# Varying a nanobody against a Burkholderiaceae DUF3717 protein

The surface covered by this nanobody consisted of two helical stretches and the loop between them, on a DUF3717 domain-containing protein from Burkholderiaceae. The helices offered a mix of hydrophobic and polar side chains, while the loop carried two leucines and an aspartate.

Target sequence: MKANYSIADIEQAINYWTSHQAADSNLSLCPAARVLANIYGEMIYRRETSVAADALNGEQSRAIETALHQMELGLAP

Starting nanobody: QLQLVESGGGLVQAGGSMRLSCAASRNIINFPVGWHRQAPGKQRELVAKIFLGNTNYADSVKGRFTISRDNTKNTVYLQMNSLKVEDTAVYYCAALSYDLDKYYWGQGTQVTVSS

Backbone model:
């Protein structure tokens, strides 16, 4: 588990959750992508390039760690 | 509160190109954004959507339309190439706010493709 996540880590995790979803006719995001999108938006607003891992709640931590781990294994959501 | 304003529509000949803009009143980088269209007598349909590096397109426009974003201007674009008469519609920009579970819609911009 990383001590910090970069903004690139957050982007990659969001892309993981969204790139393998079935195409649909609406703008909805899955729950994992949604909680990470909120982190990403706050980081952009505050001009921060990283976030401490211990600053994330359990849902956020699970979303990013699952994505990063699954990508290392070549697995899809 | 988020406001979306579309621009760039007008009259264009078939085979031509046009770029639509959707200007947002604030930063929308963490919002899924889409272009929808409604032709006379038809239901509104999603044409293209973008969130971060992910884009998706309706089959009818794949290879001809490109959605993109300039986050420094809070603006989303729809580049439309090889336009066909059947692309004639009012084009709407939409964004989804997950904090409020709310869709925001622009007023629409008319695109008319003549033969």
């Amino acid at each position: 588990m990383k001590a910090n996540y970069s903004i690139a880590d957050i982007e990659q995790a969001i892309n993981y959750w969204t790139s393998h979803q079935a195409a649909d006719s609406n703008l909805s995001l899955c729950p994992a992508a949604r909680v990470l999108a909120n982190i990403y938006g706050e980081m952009i607003y505050r001009r921060e390039t990283s976030v401490a891992a211990d600053a994330l709640n359990g849902e956020q931590s699970r979303a990013i760690e699952t994505a990063l781990h699954q990508m290392e294994l070549g697995l899809a959501p | 509160q988020l406001q979306l304003v579309e621009s760039g529509g007008g009259l264009v000949q078939a085979g031509g190109s046009m770029r639509l803009s959707c200007a947002a009143s604030r930063n929308i980088i963490n919002f899924p954004v889409g272009w929808h269209r409604q032709a006379p007598g038809k239901q509104r349909e999603l044409v293209a959507k973008i969130f971060l590096g992910n884009t998706n397109y309706a089959d009818s426009v794949k290879g001809r339309f490109t959605i993109s974003r300039d986050n420094t201007k809070n603006t989303v674009y729809l580049q439309m190439n090889s336009l066909k008469v059947e692309d004639t519609a009012v084009y709407y920009c939409a964004a989804l706010s997950y904090d409020l579970d709310k869709y925001y819609w622009g007023q629409g911009t008319q695109v008319t493709v003549s033969s």

All structures and binding changes described here were computed by a model, not measured. Residues are numbered sequentially along each chain, not by an antibody scheme.

At the start, the binder's CDR1 lay against target Tyr40, Gly41 and Ile44, its CDR2 reached target Ile14, Asn15 and Thr18, and all three CDRs met target Leu27. Each variant was compared with the parent, meaning the best design so far, and its edits were kept only if the prediction improved.

## Ile29Met, Asn30Leu, Ala94Ile and Leu96Gln

In CDR1, Ile29 rested on target Tyr40 and Ile44, and Asn30 on target Gly41. In CDR3, Leu96 packed against target Leu27, which Ala94 only grazed. Changing all four gave a poorer predicted binder. The model could not place it reliably, so no contacts were available to explain the loss.

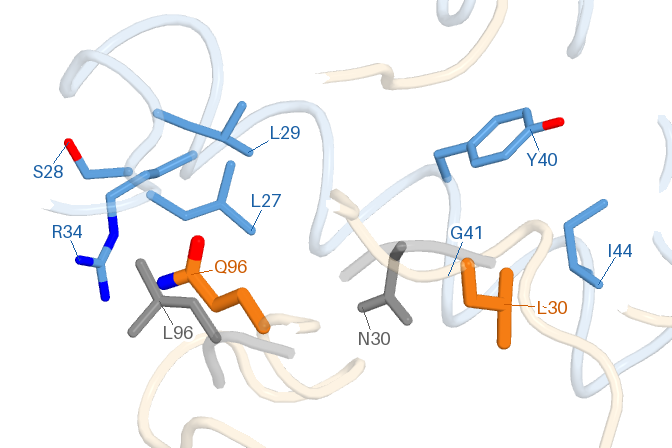
Asn30Leu and Leu96Gln near target Leu27, Tyr40 and Gly41, with old side chains gray, new ones orange and target residues blue. In every panel, a dashed line is a polar contact in that particular model; the text goes by what most predictions agree on, which may be fewer bonds.

## Asn30Trp, Pro32Phe, Phe51Ile and Tyr98Glu

Besides Asn30, this variant replaced three binder residues surrounding target Leu29. Pro32 also touched target Leu27, Phe51 met target Ile14 and Thr18, and Tyr98 hydrogen-bonded to the target loop's backbone. Predicted affinity fell, and the pose was uncertain. Added bulk in CDR1 or a charge beside the target's leucines may have been responsible.

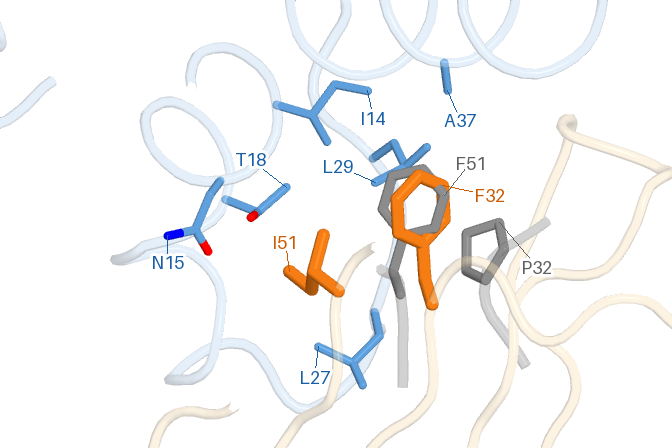
Phe51Ile and Pro32Phe beside target Ile14, Thr18, Leu27 and Leu29.

## Asn30Tyr and Gly34Leu

Both edits enlarged CDR1 residues: Asn30, against target Gly41, and Gly34, at the fringe of target Leu27. The pair was expected to hurt. No dependable pose emerged, leaving crowding as a plausible but untested reason.

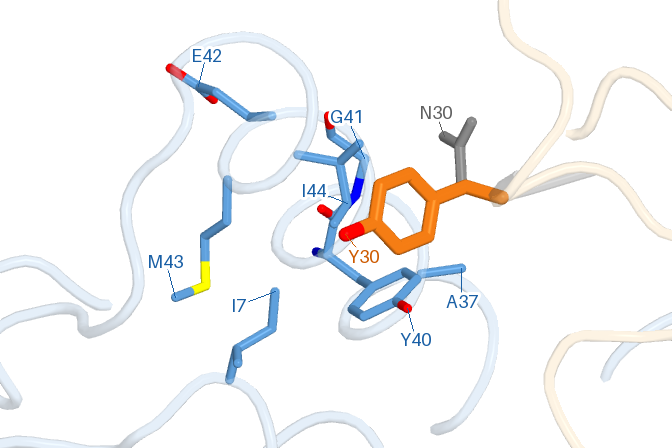
Asn30Tyr laid onto the parent's pose, near target Tyr40, Gly41 and Ile44.

## Asn30Ala and Val33Thr

Here Asn30 lost its amide beside target Gly41, and Val33, hardly in contact with target Leu27, gained a hydroxyl. This variant was a better predicted binder and became the parent.

Ala30 settled on target Tyr40, while Thr33 stayed peripheral. In CDR2, Leu52 reached target Glu11, the Gly53 backbone hydrogen-bonded to target Asn15, and Asn54 packed against target Thr18, although Tyr98 in CDR3 left target Arg34. A smaller residue 30 may have let the binder seat more closely, but neither edit was tested alone.

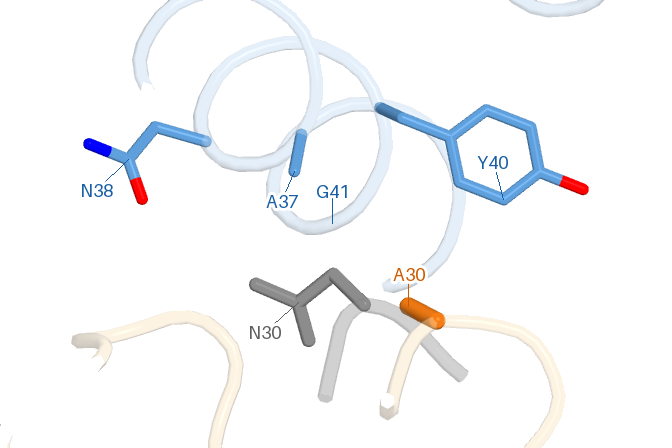
Asn30Ala beside target Tyr40 and Gly41.

## Thr33Asp, Phe51Asp, Tyr98His and Leu100Gly

Binder Phe51 now sat among target Ile14, Leu29 and Ala37. Thr33 only skimmed the target's loop, as Tyr98 and Leu100 did the helix after it. With these four edits, predicted affinity fell sharply and no clear pose remained. Putting a carboxylate into the hydrophobic site of Phe51 was a likely cost, since charges are hard to strip of water.

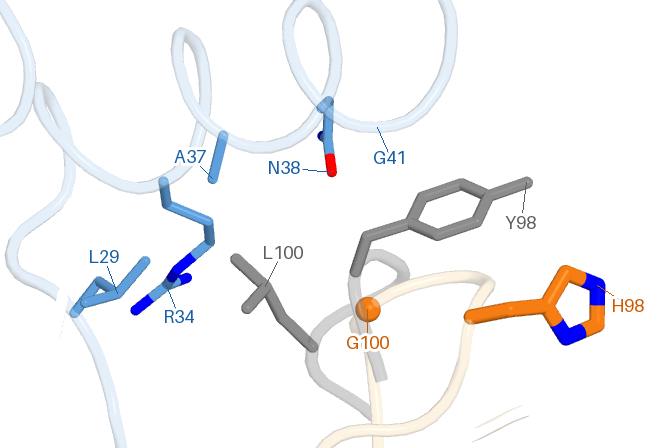
Tyr98His and Leu100Gly laid onto the parent's pose, near target Arg34, Ala37 and Asn38.

## Tyr103Pro

Tyr103, late in CDR3, lay against target Asn26 and Leu27 and hydrogen-bonded to the latter's backbone. The proline variant was expected to be a weaker binder. Pro103 made no lasting contact, and binder Leu52 lost target Glu11. Proline lacks an amide hydrogen and restricts the backbone, so a distorted CDR3 may have mattered more than the missing ring.

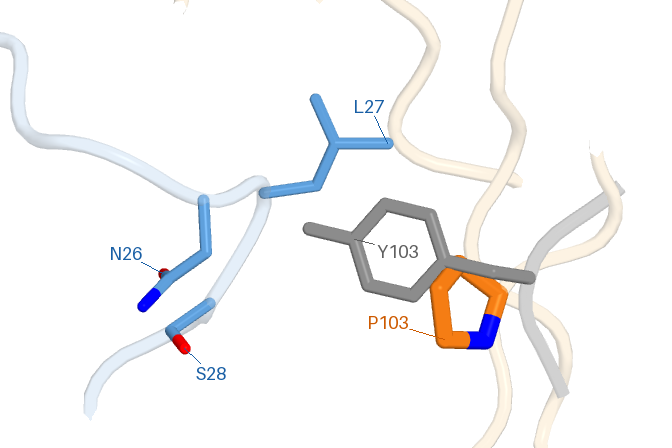
Tyr103Pro beside target Asn26, Leu27 and Ser28.

## Lys49Tyr and Asn56Trp

In CDR2, Lys49 formed a salt bridge with target Asp24, bonded to the backbone of target Asn26 and touched target Leu27. Asn56 rested on target Ala23. Making both aromatic produced a far poorer predicted binder that could not be positioned with confidence. The lost positive charge, two bulky rings against the target's loop, or both could account for this.

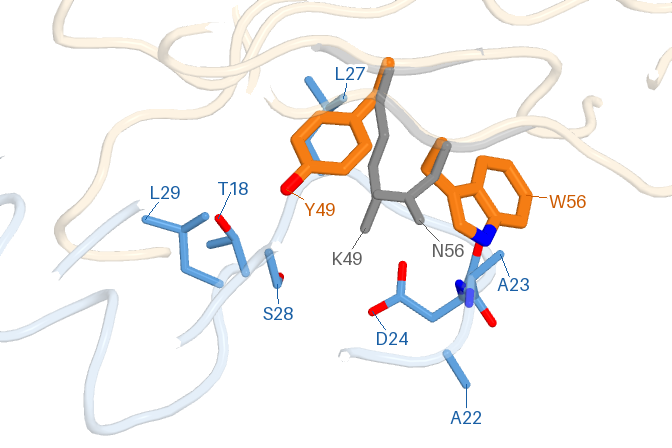
Lys49Tyr and Asn56Trp laid onto the parent's pose, near target Ala23, Asp24 and Leu27.

## Asp99Ser

Asp99 in CDR3 made only glancing contact with target Asn38. Predicted affinity rose with serine, and the edit was carried forward.

Ser99 packed against target Gly41. Its neighbour Tyr98 regained target Arg34 and formed hydrogen bonds with target Leu29 and Asn38. A small, neutral side chain probably let CDR3 approach this helix more easily than a carboxylate did.

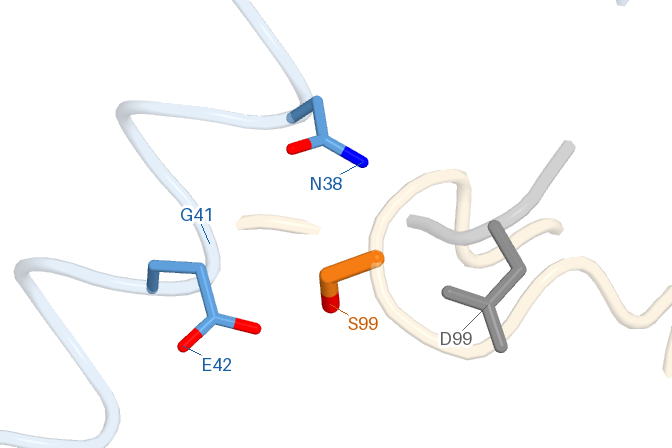
Asp99Ser beside target Asn38, Gly41 and Glu42.

## Ser97Val and Tyr98Val

Binder Ser97 had no consistent partner, whereas Tyr98 covered target Leu29, Arg34 and Ala37 alongside its hydrogen bonds. Valine at both positions was expected to help, and this variant became the parent.

Val98 covered the same patch, and the backbone bond to target Asn38 passed to Ser99, which left target Gly41. Val97 stayed off the interface. Compact, beta-branched residues may have steadied CDR3 while preserving its packing, though their separate shares were unknown.

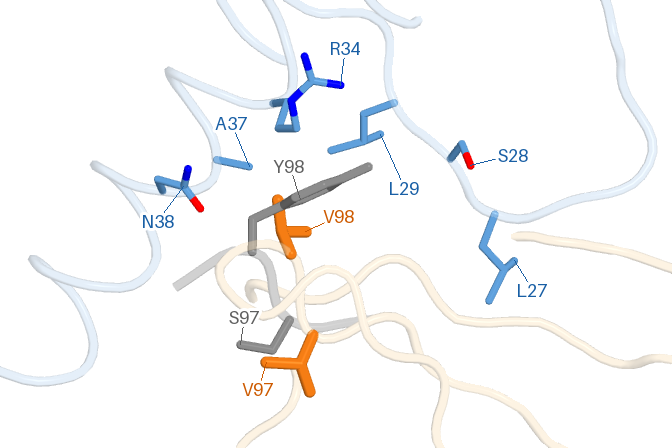
Tyr98Val and Ser97Val near target Leu29, Arg34 and Ala37.

## Ala30His, Phe51Met, Leu52Lys and Asn54Ser

Binder Ala30 and Leu52 shared target Tyr40, Phe51 and Leu52 shared target Ile14, and Asn54 hydrogen-bonded to target Asn15 and Thr18. The variant replacing them was expected to be a much weaker binder. Its pose was unresolved, perhaps because hydrophobic packing and polar bonds were disturbed together.

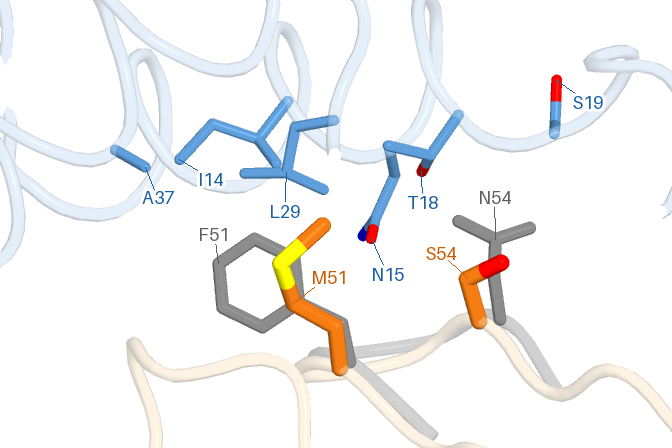
Phe51Met and Asn54Ser laid onto the parent's pose, near target Ile14, Asn15 and Thr18.

## Ala30Ser and Tyr103Asp

Binder Ala30 leaned on target Tyr40, and Tyr103 held target Leu27 through packing and a hydrogen bond. Predicted affinity was essentially unchanged by the two edits, so the parent stayed. Ser30 kept the same contact, while Asp103 only brushed target Leu27. Unless the edits offset each other, the ring at 103 was dispensable.

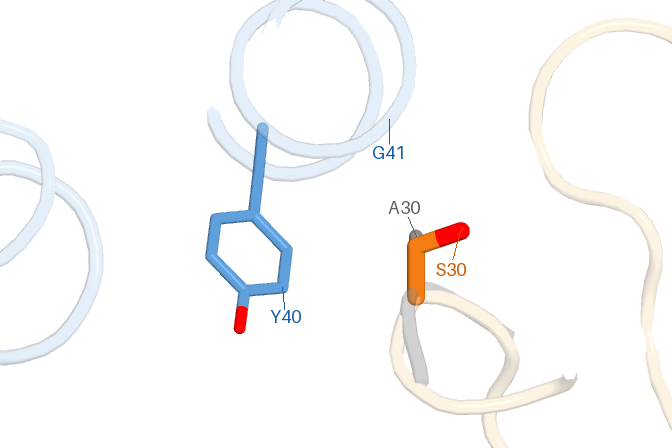
Ala30Ser beside target Tyr40 and Gly41.

## Leu52Ala

Leu52 in CDR2 spanned both helices, touching target Glu11, Ile14 and Tyr40. Trimming it to alanine lowered predicted affinity.

Ala52 gained a backbone bond to target Asn15 but no longer reached target Glu11. Binder Asn54 lost its own bond to target Asn15, and Ala30 slipped off target Tyr40. A larger side chain seemed necessary to fill this space and support nearby contacts.

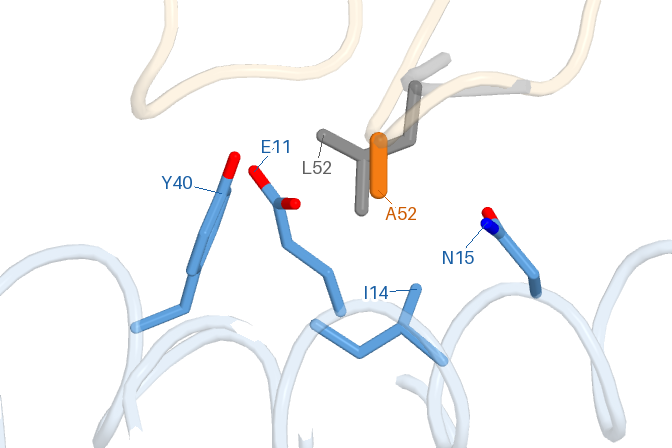
Leu52Ala among target Glu11, Ile14, Asn15 and Tyr40.

## Ile29Tyr, Leu52Lys, Val98Ile and Ser99His

Binder Ile29 and Leu52 both met target Tyr40, Val98 covered target Leu29, Arg34 and Ala37, and Ser99 bonded to target Asn38. Together, these edits were expected to hurt badly. Without a trustworthy pose the cause stayed open, though lysine again put a charge beside hydrophobic target residues.

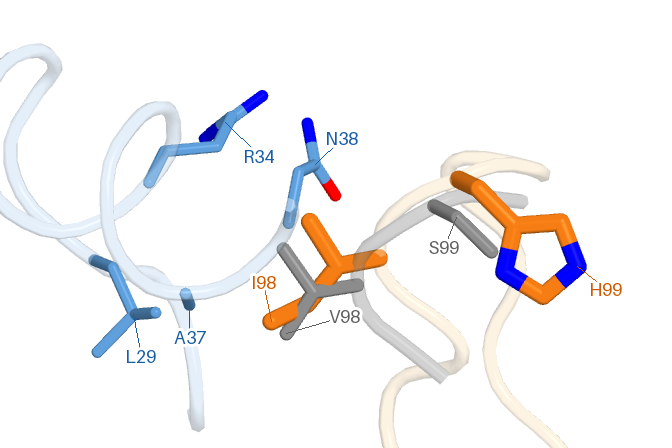
Val98Ile and Ser99His near target Leu29, Arg34, Ala37 and Asn38.

## Leu52Phe, Gly53Asp, Asn56Val and Tyr103Arg

In the parent, Leu52 touched target Glu11, Ile14 and Tyr40, and the Gly53 backbone bonded to target Asn15. Asn56 had no stable contact, and Tyr103 lay on target Leu27. The combination was expected to be a stronger binder, and all four edits were kept.

Phe52 retained the leucine's partners, Asp53 added a side-chain hydrogen bond to target Asn15, Val56 met target Ala23, and Arg103 moved to target Asn26. Framework His36 engaged target Ser25 and Leu27. These gains apparently outweighed the loss of some CDR1 packing and of the Lys49 salt bridge, but no single edit could be credited.

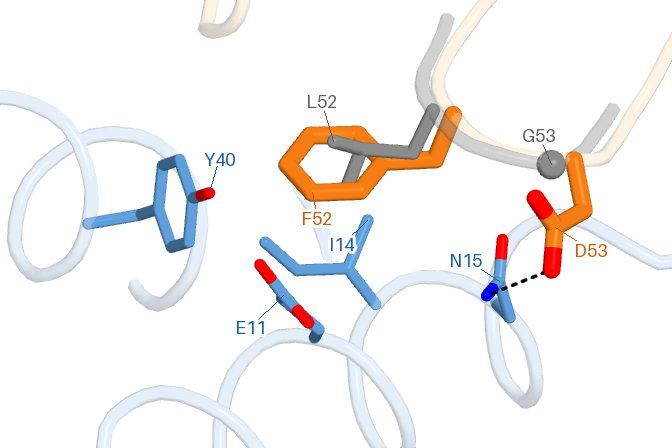
Leu52Phe and Gly53Asp among target Glu11, Ile14, Asn15 and Tyr40.

## Val98Leu

This edit added one carbon to binder Val98, which sat against target Leu29, Arg34 and Ala37. Predicted affinity dropped steeply.

Leu98 kept only target Leu29, and Ser99 lost its bond to target Asn38. Gains elsewhere, including the restored Lys49 salt bridge, did not compensate. Because the larger tyrosine had once fitted here, shape was a likelier cause than size: leucine branches farther from the backbone than valine.

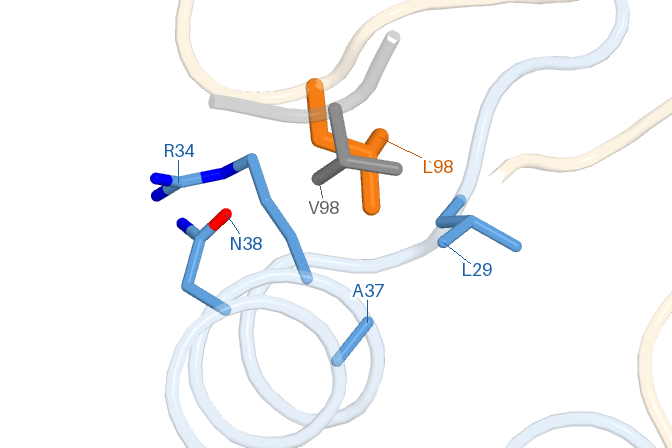
Val98Leu beside target Leu29, Arg34, Ala37 and Asn38.

## Thr33Pro and Gly34Ser

Thr33 and Gly34, at the end of CDR1, scarcely reached target Leu27. Replacing them gave a much poorer predicted binder with no settled pose. Such faint contacts did not explain the result; the edits may have strained the nanobody's own fold.

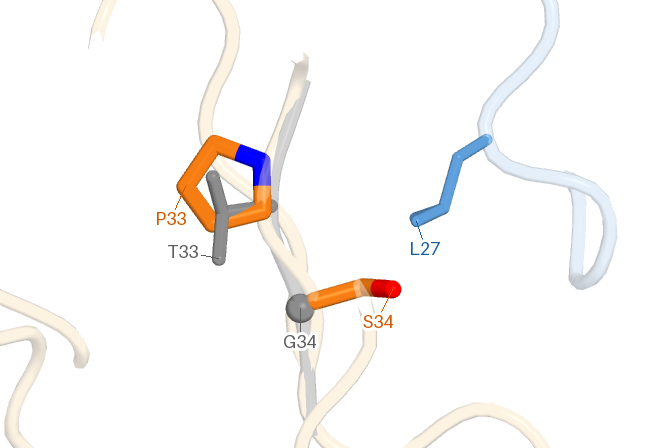
Thr33Pro and Gly34Ser laid onto the parent's pose, near target Leu27.

## The final design and what the target wants

The best design carried Asn30Ala, Val33Thr, Leu52Phe, Gly53Asp, Asn56Val, Ser97Val, Tyr98Val, Asp99Ser and Tyr103Arg. It was a far better predicted binder than the start, with a confidently modelled interface.

Final nanobody: QLQLVESGGGLVQAGGSMRLSCAASRNIIAFPTGWHRQAPGKQRELVAKIFFDNTVYADSVKGRFTISRDNTKNTVYLQMNSLKVEDTAVYYCAALVVSLDKRYWGQGTQVTVSS

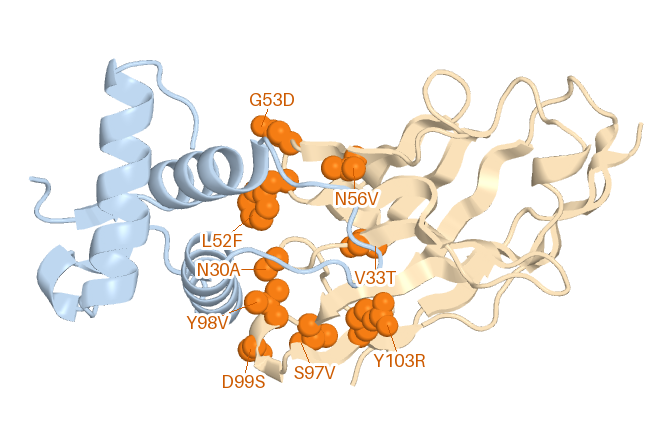
The final complex, with the target pale blue, the binder pale orange and side chains that differ from the start as orange spheres.

The predictions favored large hydrophobic residues at binder positions 51 and 52, over target Ile14, Leu29 and Tyr40, and valine at 98 against target Leu29, Arg34 and Ala37. Around this core, they favored hydrogen-bonding residues at 53 and 54 for target Asn15 and Thr18, a small neutral residue at 99 near target Asn38, and a small one at 30. Binder His36, Leu46, Lys49, Val56 and Leu96 held the target's loop, while position 103 accepted quite different side chains.

The clearest things to avoid, each lowering predicted affinity on its own, were leucine at 98, alanine at 52 and proline at 103. Bulk at 30, charge at 51 or 52, and replacement of Gly34 or Lys49 also appeared disfavored, though only in combination with other edits.